Scientist: The target is a small ribosomal subunit protein uS10 domain-containing protein from Apansporoblastina, possibly just one domain of it: MSTVVDKKEEIPTIDLGEVRNITITLSGTDRKIMNKFSKEFYDFIQKFDPSAKEPVILPTAEAVFTTRKSPCGNGTATFSKHTLRVFQRKFDLTAHDKNITRVAEFLKNSTIDAQLKVNF

The starting binder is a nanobody: DVQLVESGGGLVQPGGSLRLSCAASGRTLSIVLMGWFRQAPGKAREFVVAITRGGIIIDAVSLEGRFTISRDNAKNTVYLQINSLRPEDTAVYYCASAPSYPRFGFDRPENYDYWGQGTLVTVSS

Computed backbone of the complex, before any changes:
Amino acid sequence: MSTVVDKKEEIPTIDLGEVRNITITLSGTDRKIMNKFSKEFYDFIQKFDPSAKEPVILPTAEAVFTTRKSPCGNGTATFSKHTLRVFQRKFDLTAHDKNITRVAEFLKNSTIDAQLKVNF
Amino acid sequence: DVQLVESGGGLVQPGGSLRLSCAASGRTLSIVLMGWFRQAPGKAREFVVAITRGGIIIDAVSLEGRFTISRDNAKNTVYLQINSLRPEDTAVYYCASAPSYPRFGFDRPENYDYWGQGTLVTVSS
Repeated sequence: MSTVVDKKEEIPTIDLGEVRNITITLSGTDRKIMNKFSKEFYDFIQKFDPSAKEPVILPTAEAVFTTRKSPCGNGTATFSKHTLRVFQRKFDLTAHDKNITRVAEFLKNSTIDAQLKVNF
Repeated sequence: DVQLVESGGGLVQPGGSLRLSCAASGRTLSIVLMGWFRQAPGKAREFVVAITRGGIIIDAVSLEGRFTISRDNAKNTVYLQINSLRPEDTAVYYCASAPSYPRFGFDRPENYDYWGQGTLVTVSS
């Protein structure tokens, strides 16, 4: 028998858990997917925190590298330029513990990487 | 039934780093959430970080990003990298797992069904 059962029976109006401040960082390599998902996610977040501000677009991390194309027998080397970009969006919101779980479930179904920082 | 075994604890100096491991065995396909808790002498068990099966990381902001979780799904193992160790990080570190997302908070120990025996981390003062 657990000794912690009584805490769930105190103050029955707290069925959603405590209110938390949450910072969520989304990261991805496809700008179109990130933009679409960020809009969908923002609309979802507003269900929990209608005053949530629009996401902050963080500076894109870029790595540029060059590869040499094979010469075609006639001399001058040619190069292909490649750029890797990581797009990031930051969301700040306030939500109850139960709604943090719902946020995690929403993020589960995307190819976007997510990290949630919570003031437990 | 899931079994969790922590390893990697020990004595370290302040400013050092340590990597803890938690190997899962048994019904590992049922695991949806794995996390780390710690318990300092005379204090309550404290949430550190968790990672979901899908790779979502849930951190406590109070730990200032010094604790990084990662996972190797092929080995059913999660890791906790602890950097810039401080004397207040001295605690027994526990790995925990759950078969579902918590209903009321990722930081509540009662949402985790299986626990390891813990590994002691001591940071010299």

Where do they meet?

Colleague: The nanobody's CDR3 lies along a target helix spanning D97 to K108, while CDR2 and the adjoining framework follow the target's strand from A114 to V118, reaching F120 beyond it. Numbering is sequential along each chain, with no antibody scheme. All structures and effects on binding here are computed predictions, not measurements.

Scientist: The first candidate is Y to Q at position 101 of the binder. The tyrosine rests on the target's T101, A104 and E105. What happens?

Colleague: It is predicted to be severely damaging. No reliable binding pose emerges, perhaps because polar glutamine cannot replace the ring's nonpolar surface against the helix.

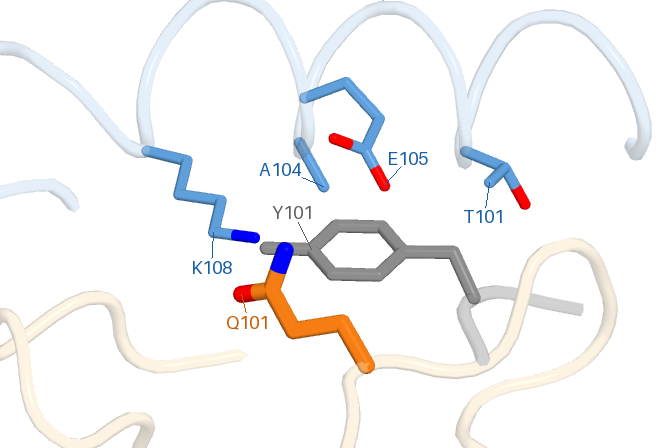
Y to Q at position 101 beside target T101, A104, E105 and K108, with the old side chain gray, the new one orange and target residues blue. In every panel, a dashed line is a polar contact in that particular model; the discussion ignores those that don't recur across predictions.

Scientist: What about F to T at position 106? That CDR3 ring sits against the target's I100, T101 and A104.

Colleague: The modelled interaction gets much weaker, and the binder's placement becomes uncertain. Threonine is probably too small and polar to cover that largely hydrophobic patch.

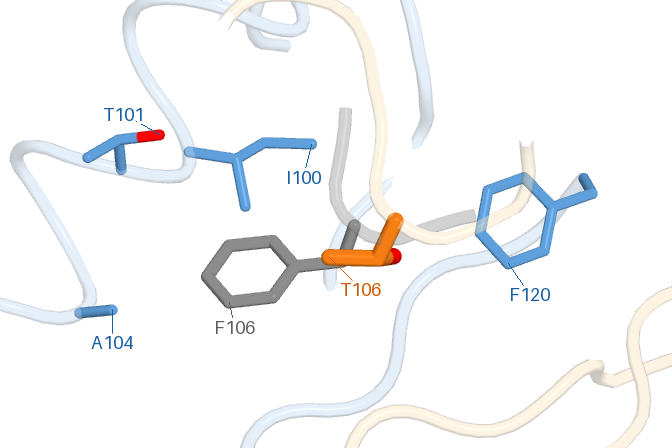
F to T at position 106, with target I100, T101, A104 and F120.

Scientist: In CDR2, take I to F at position 58 with D to K at position 59. I58 contacts the target's L116 and F120, while D59 hydrogen-bonds to its Q115 and pairs backbones with L116 and V118.

Colleague: This candidate underperforms badly in silico, with no dependable pose. The ring may crowd the strand, or lysine may lose the bond to Q115; their effects can't be separated.

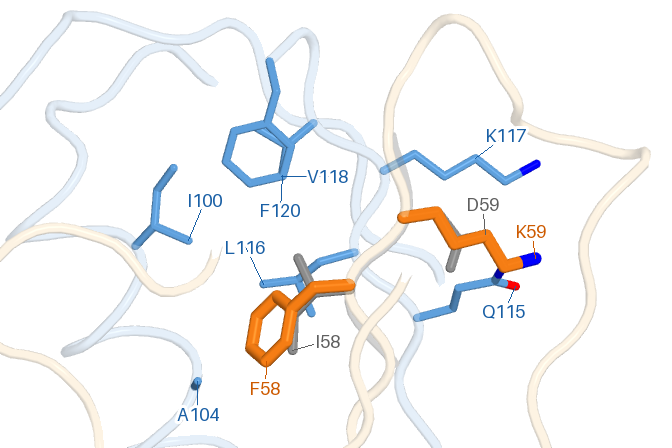
I to F at position 58 and D to K at position 59, overlaid on the earlier pose near target Q115, L116, V118 and F120.

Scientist: Consider Y to F at position 101 with D to N at position 107. The tyrosine lies on the helix. The aspartate touches the target's F120 and forms a salt bridge with R20, but sits near its negative D97.

Colleague: The pair is computed to be favorable and becomes the running best. Binder F101 keeps the helix contacts and adds target K108, though binder F106 loses target T101. Asparagine keeps F120, shedding both the salt bridge and the like-charge neighbor. Relieved repulsion or a more hydrophobic ring could explain the gain.

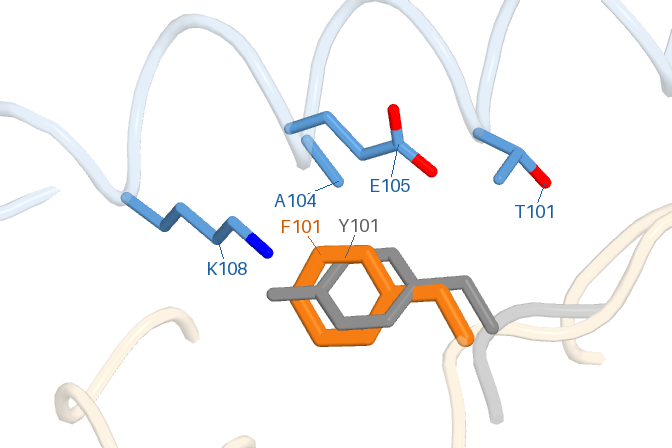
Y to F at position 101, with target T101, A104, E105 and K108.

Scientist: And R to S at position 103? The arginine only grazes the target's K98 and T101.

Colleague: That is predicted to be tolerated, with no real gain, so arginine stays. Serine brushes the same residues, suggesting this side chain contributes little.

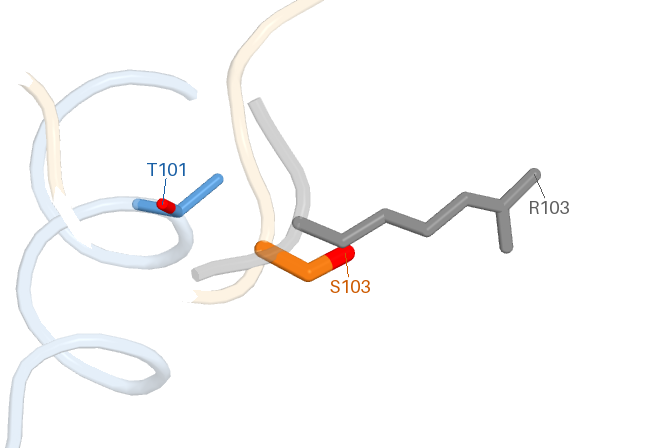
R to S at position 103, with target T101.

Scientist: Suppose we pair I to L at position 56 with I to Y at position 57. I56 meets the target's A104, L107 and K108; I57 leans on its Q115 and makes backbone hydrogen bonds with A114 and L116.

Colleague: They are computed to be strongly unfavorable. Leucine trades target K108 for A114 and Q115, tyrosine keeps its predecessor's contacts, and binder V61 gains target K117. Those contacts don't explain the drop, though both substitutions remove beta-branched residues, which tend to suit strands.

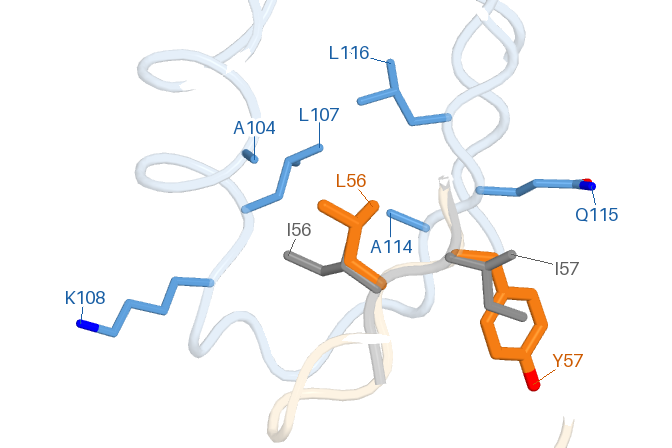
I to L at position 56 and I to Y at position 57, with target A104, L107, K108, A114, Q115 and L116.

Scientist: How about I to V at position 56 with F to L at position 104? The isoleucine touches the target's A104, L107 and K108, and the phenylalanine its D15, L16 and K98.

Colleague: The modelled interaction gets stronger, making this the running best. Valine contacts target L107 and A114, and leucine keeps D15 and L16. Elsewhere, binder V61 gains target K117, F106 regains target T101, and F101 loses target K108. Smaller hydrophobic side chains may let the loops settle better, but neither substitution can take sole credit.

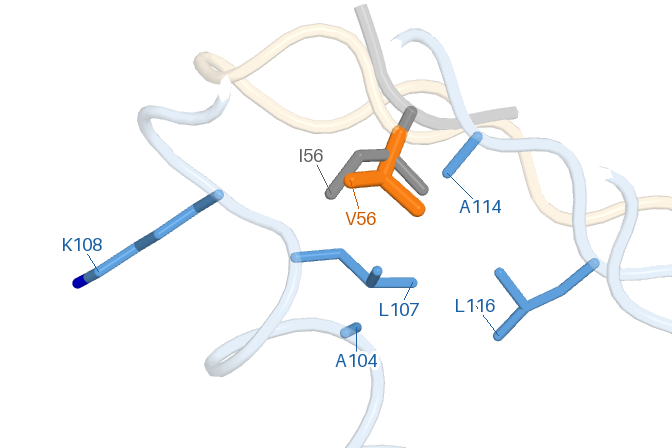
I to V at position 56, with target A104, L107, K108, A114 and L116.

Scientist: What does G to R at position 105 do? The glycine just skims the target's D97.

Colleague: It underperforms by a wide margin in silico, and no trustworthy pose is found. Despite the opposite charge nearby, the loop may need glycine's small size or backbone freedom.

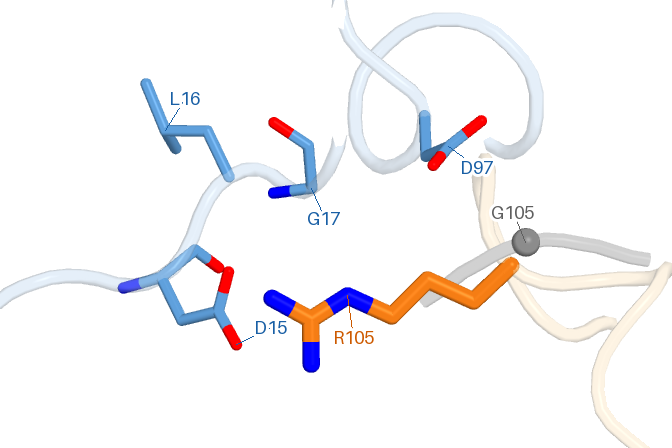
G to R at position 105, overlaid on the earlier pose near target D15, L16, G17 and D97.

Scientist: Now F to K at position 101, where the ring covers the target's T101, A104 and E105?

Colleague: The prediction is heavily damaging, leaving the complex poorly defined. Lysine could in principle pair with E105, but together with the glutamine result, this suggests a need for nonpolar contact.

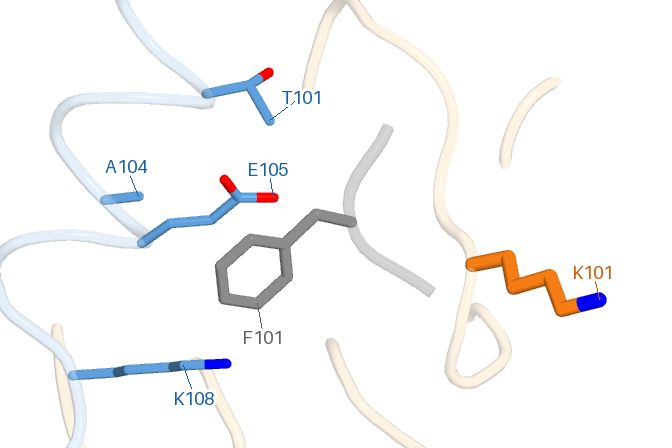
F to K at position 101, overlaid on the earlier pose near target T101, A104, E105 and K108.

Scientist: Take V to I at position 56 with R to E at position 108. The valine touches the target's L107 and A114; the arginine has no consistent target contact.

Colleague: The modelled interaction gets far weaker. Isoleucine returns to target A104, L107 and K108, binder F101 regains K108, and glutamate makes no lasting contact, so the contacts offer little explanation. Earlier designs accommodate isoleucine, which casts suspicion on the charge reversal, perhaps through loop shape, but it isn't isolated.

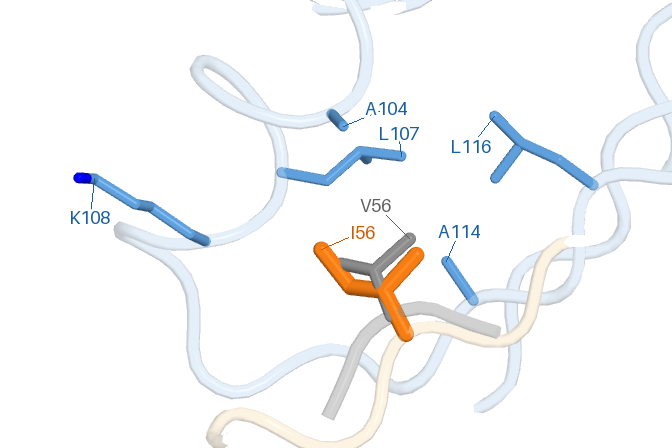
V to I at position 56, with target A104, L107, K108, A114 and L116.

Scientist: And V to W at position 56 with I to Y at position 57? These residues meet the target's L107 and A114 and its strand backbone, respectively.

Colleague: That combination is computed to be very unfavorable, without a credible pose. Tryptophan may be too bulky between helix and strand, although tyrosine at 57 is common to both poor candidates at these two positions.

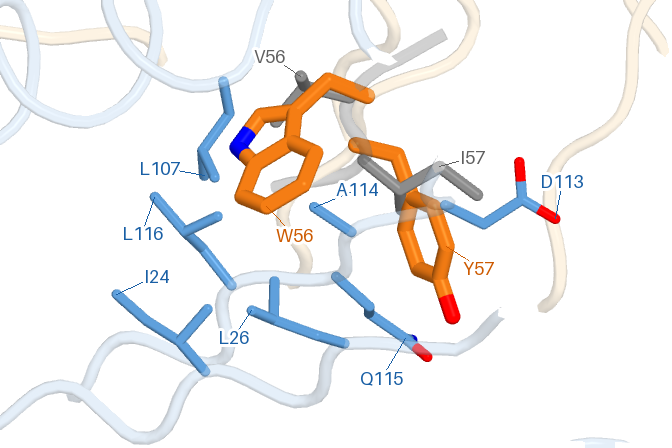
V to W at position 56 and I to Y at position 57, overlaid on the earlier pose near target L107, A114, Q115 and L116.

Scientist: What of V to E at position 56 with N to R at position 107? The valine sits by the target's L107 and A114, the asparagine against its F120.

Colleague: In silico it underperforms drastically, and the binder can't be placed with confidence. Glutamate would put charge into a hydrophobic contact, and arginine might repel the target's R20. Either could be responsible.

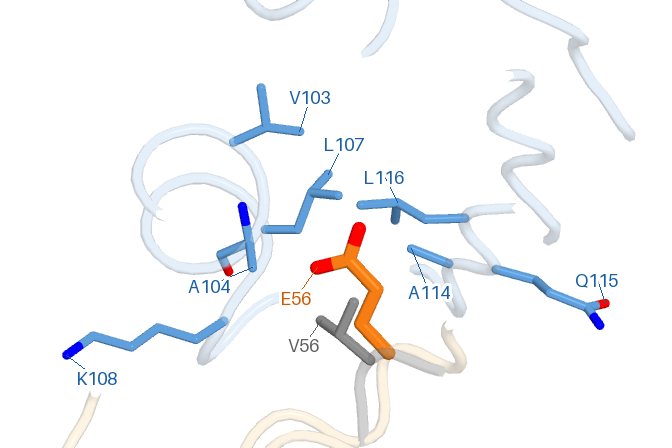
V to E at position 56, overlaid on the earlier pose near target A104, L107, K108 and A114.

Scientist: Then there is F to L at position 101, replacing the ring that lies on the target's T101, A104 and E105.

Colleague: This is predicted to be advantageous, and the running best takes it on. Leucine keeps target T101 and E105 but lets go of A104. Nonpolar character apparently matters more than aromaticity, though the contacts alone don't show why leucine does better.

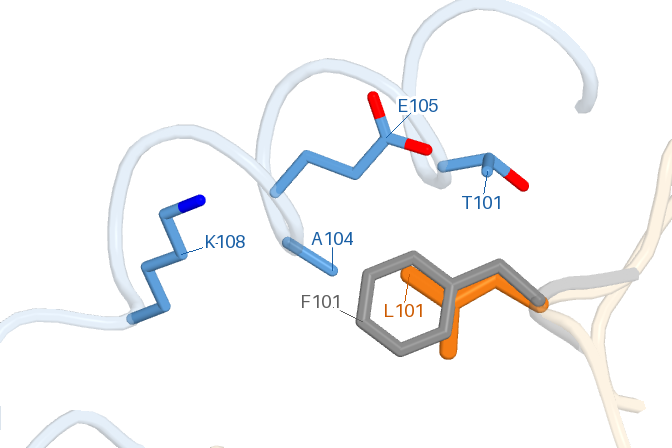
F to L at position 101, with target T101, A104, E105 and K108.

Scientist: How does R to D at position 103 fare? The arginine now only brushes the target's K98.

Colleague: The modelled interaction is about unchanged, and arginine is kept. Aspartate lightly touches target D97, K98 and T101, while binder F106 loses target A104. With positive, neutral and negative residues all tolerated, this position seems peripheral.

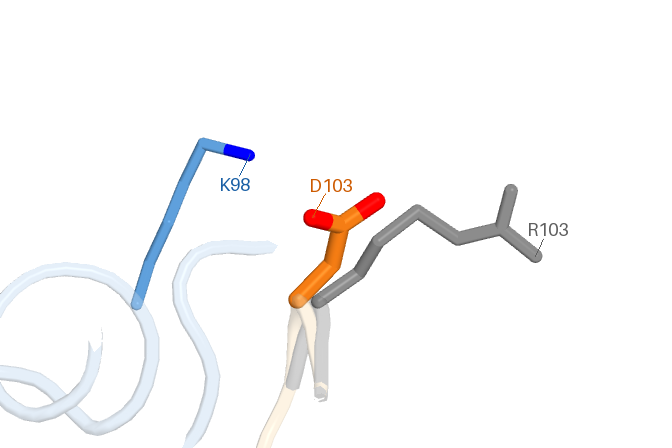
R to D at position 103, with target K98.

Scientist: And P to W at position 102 with G to S at position 105? The proline's backbone hydrogen-bonds to the target's T101, and the glycine lies at the edge of its D97.

Colleague: Together they are predicted to be highly damaging, and no convincing pose remains. Proline and glycine probably help shape CDR3, but this pair can't show which loss matters more.

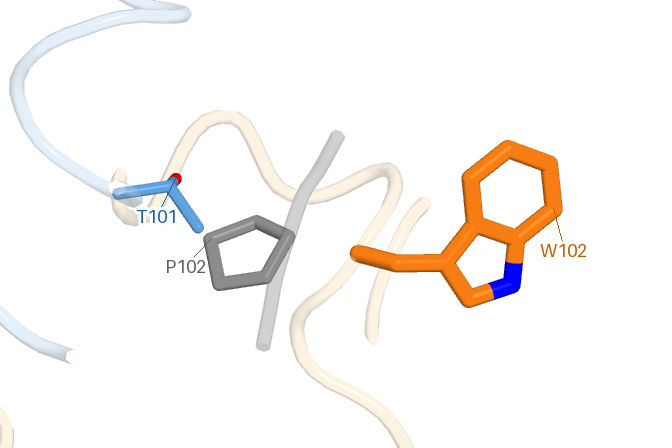
P to W at position 102, overlaid on the earlier pose near target T101.

Scientist: So which design is best overall?

Colleague: It carries I to V at position 56, Y to L at position 101, F to L at position 104 and D to N at position 107. It far outperforms the start in silico, with a confidently modelled interface: DVQLVESGGGLVQPGGSLRLSCAASGRTLSIVLMGWFRQAPGKAREFVVAITRGGVIIDAVSLEGRFTISRDNAKNTVYLQINSLRPEDTAVYYCASAPSLPRLGFNRPENYDYWGQGTLVTVSS

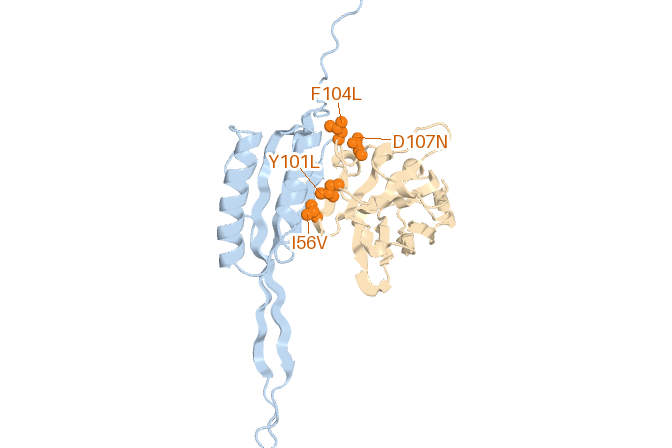
The whole final complex, with the target pale blue, the binder pale orange and side chains that differ from the start as orange spheres.

Scientist: What does this target want from a binder?

Colleague: The predictions favor strand pairing alongside hydrophobic cover of the helix. Binder I57, D59 and V61 make backbone hydrogen bonds with the target's A114, L116 and V118, and D59 also bonds to Q115. Binder F47, I58 and a neutral N107 gather around target F120. On the helix, the predictions favor a large hydrophobe like phenylalanine at binder position 106, leucine at 101 and a compact hydrophobe like valine at 56. Binder L104 covers target D15 and L16, though its benefit, like those of V56 and N107, is seen only in combination.

Binder position 103 looks flexible in its requirements, while P102 and G105 seem worth preserving. The predictions argue against glutamine or lysine at 101 and a small polar residue at 106. Less certainly, since they come from paired substitutions, they also disfavor added bulk at 56 to 58, new charges at 56 and 107, and charge reversals at 59 and 108.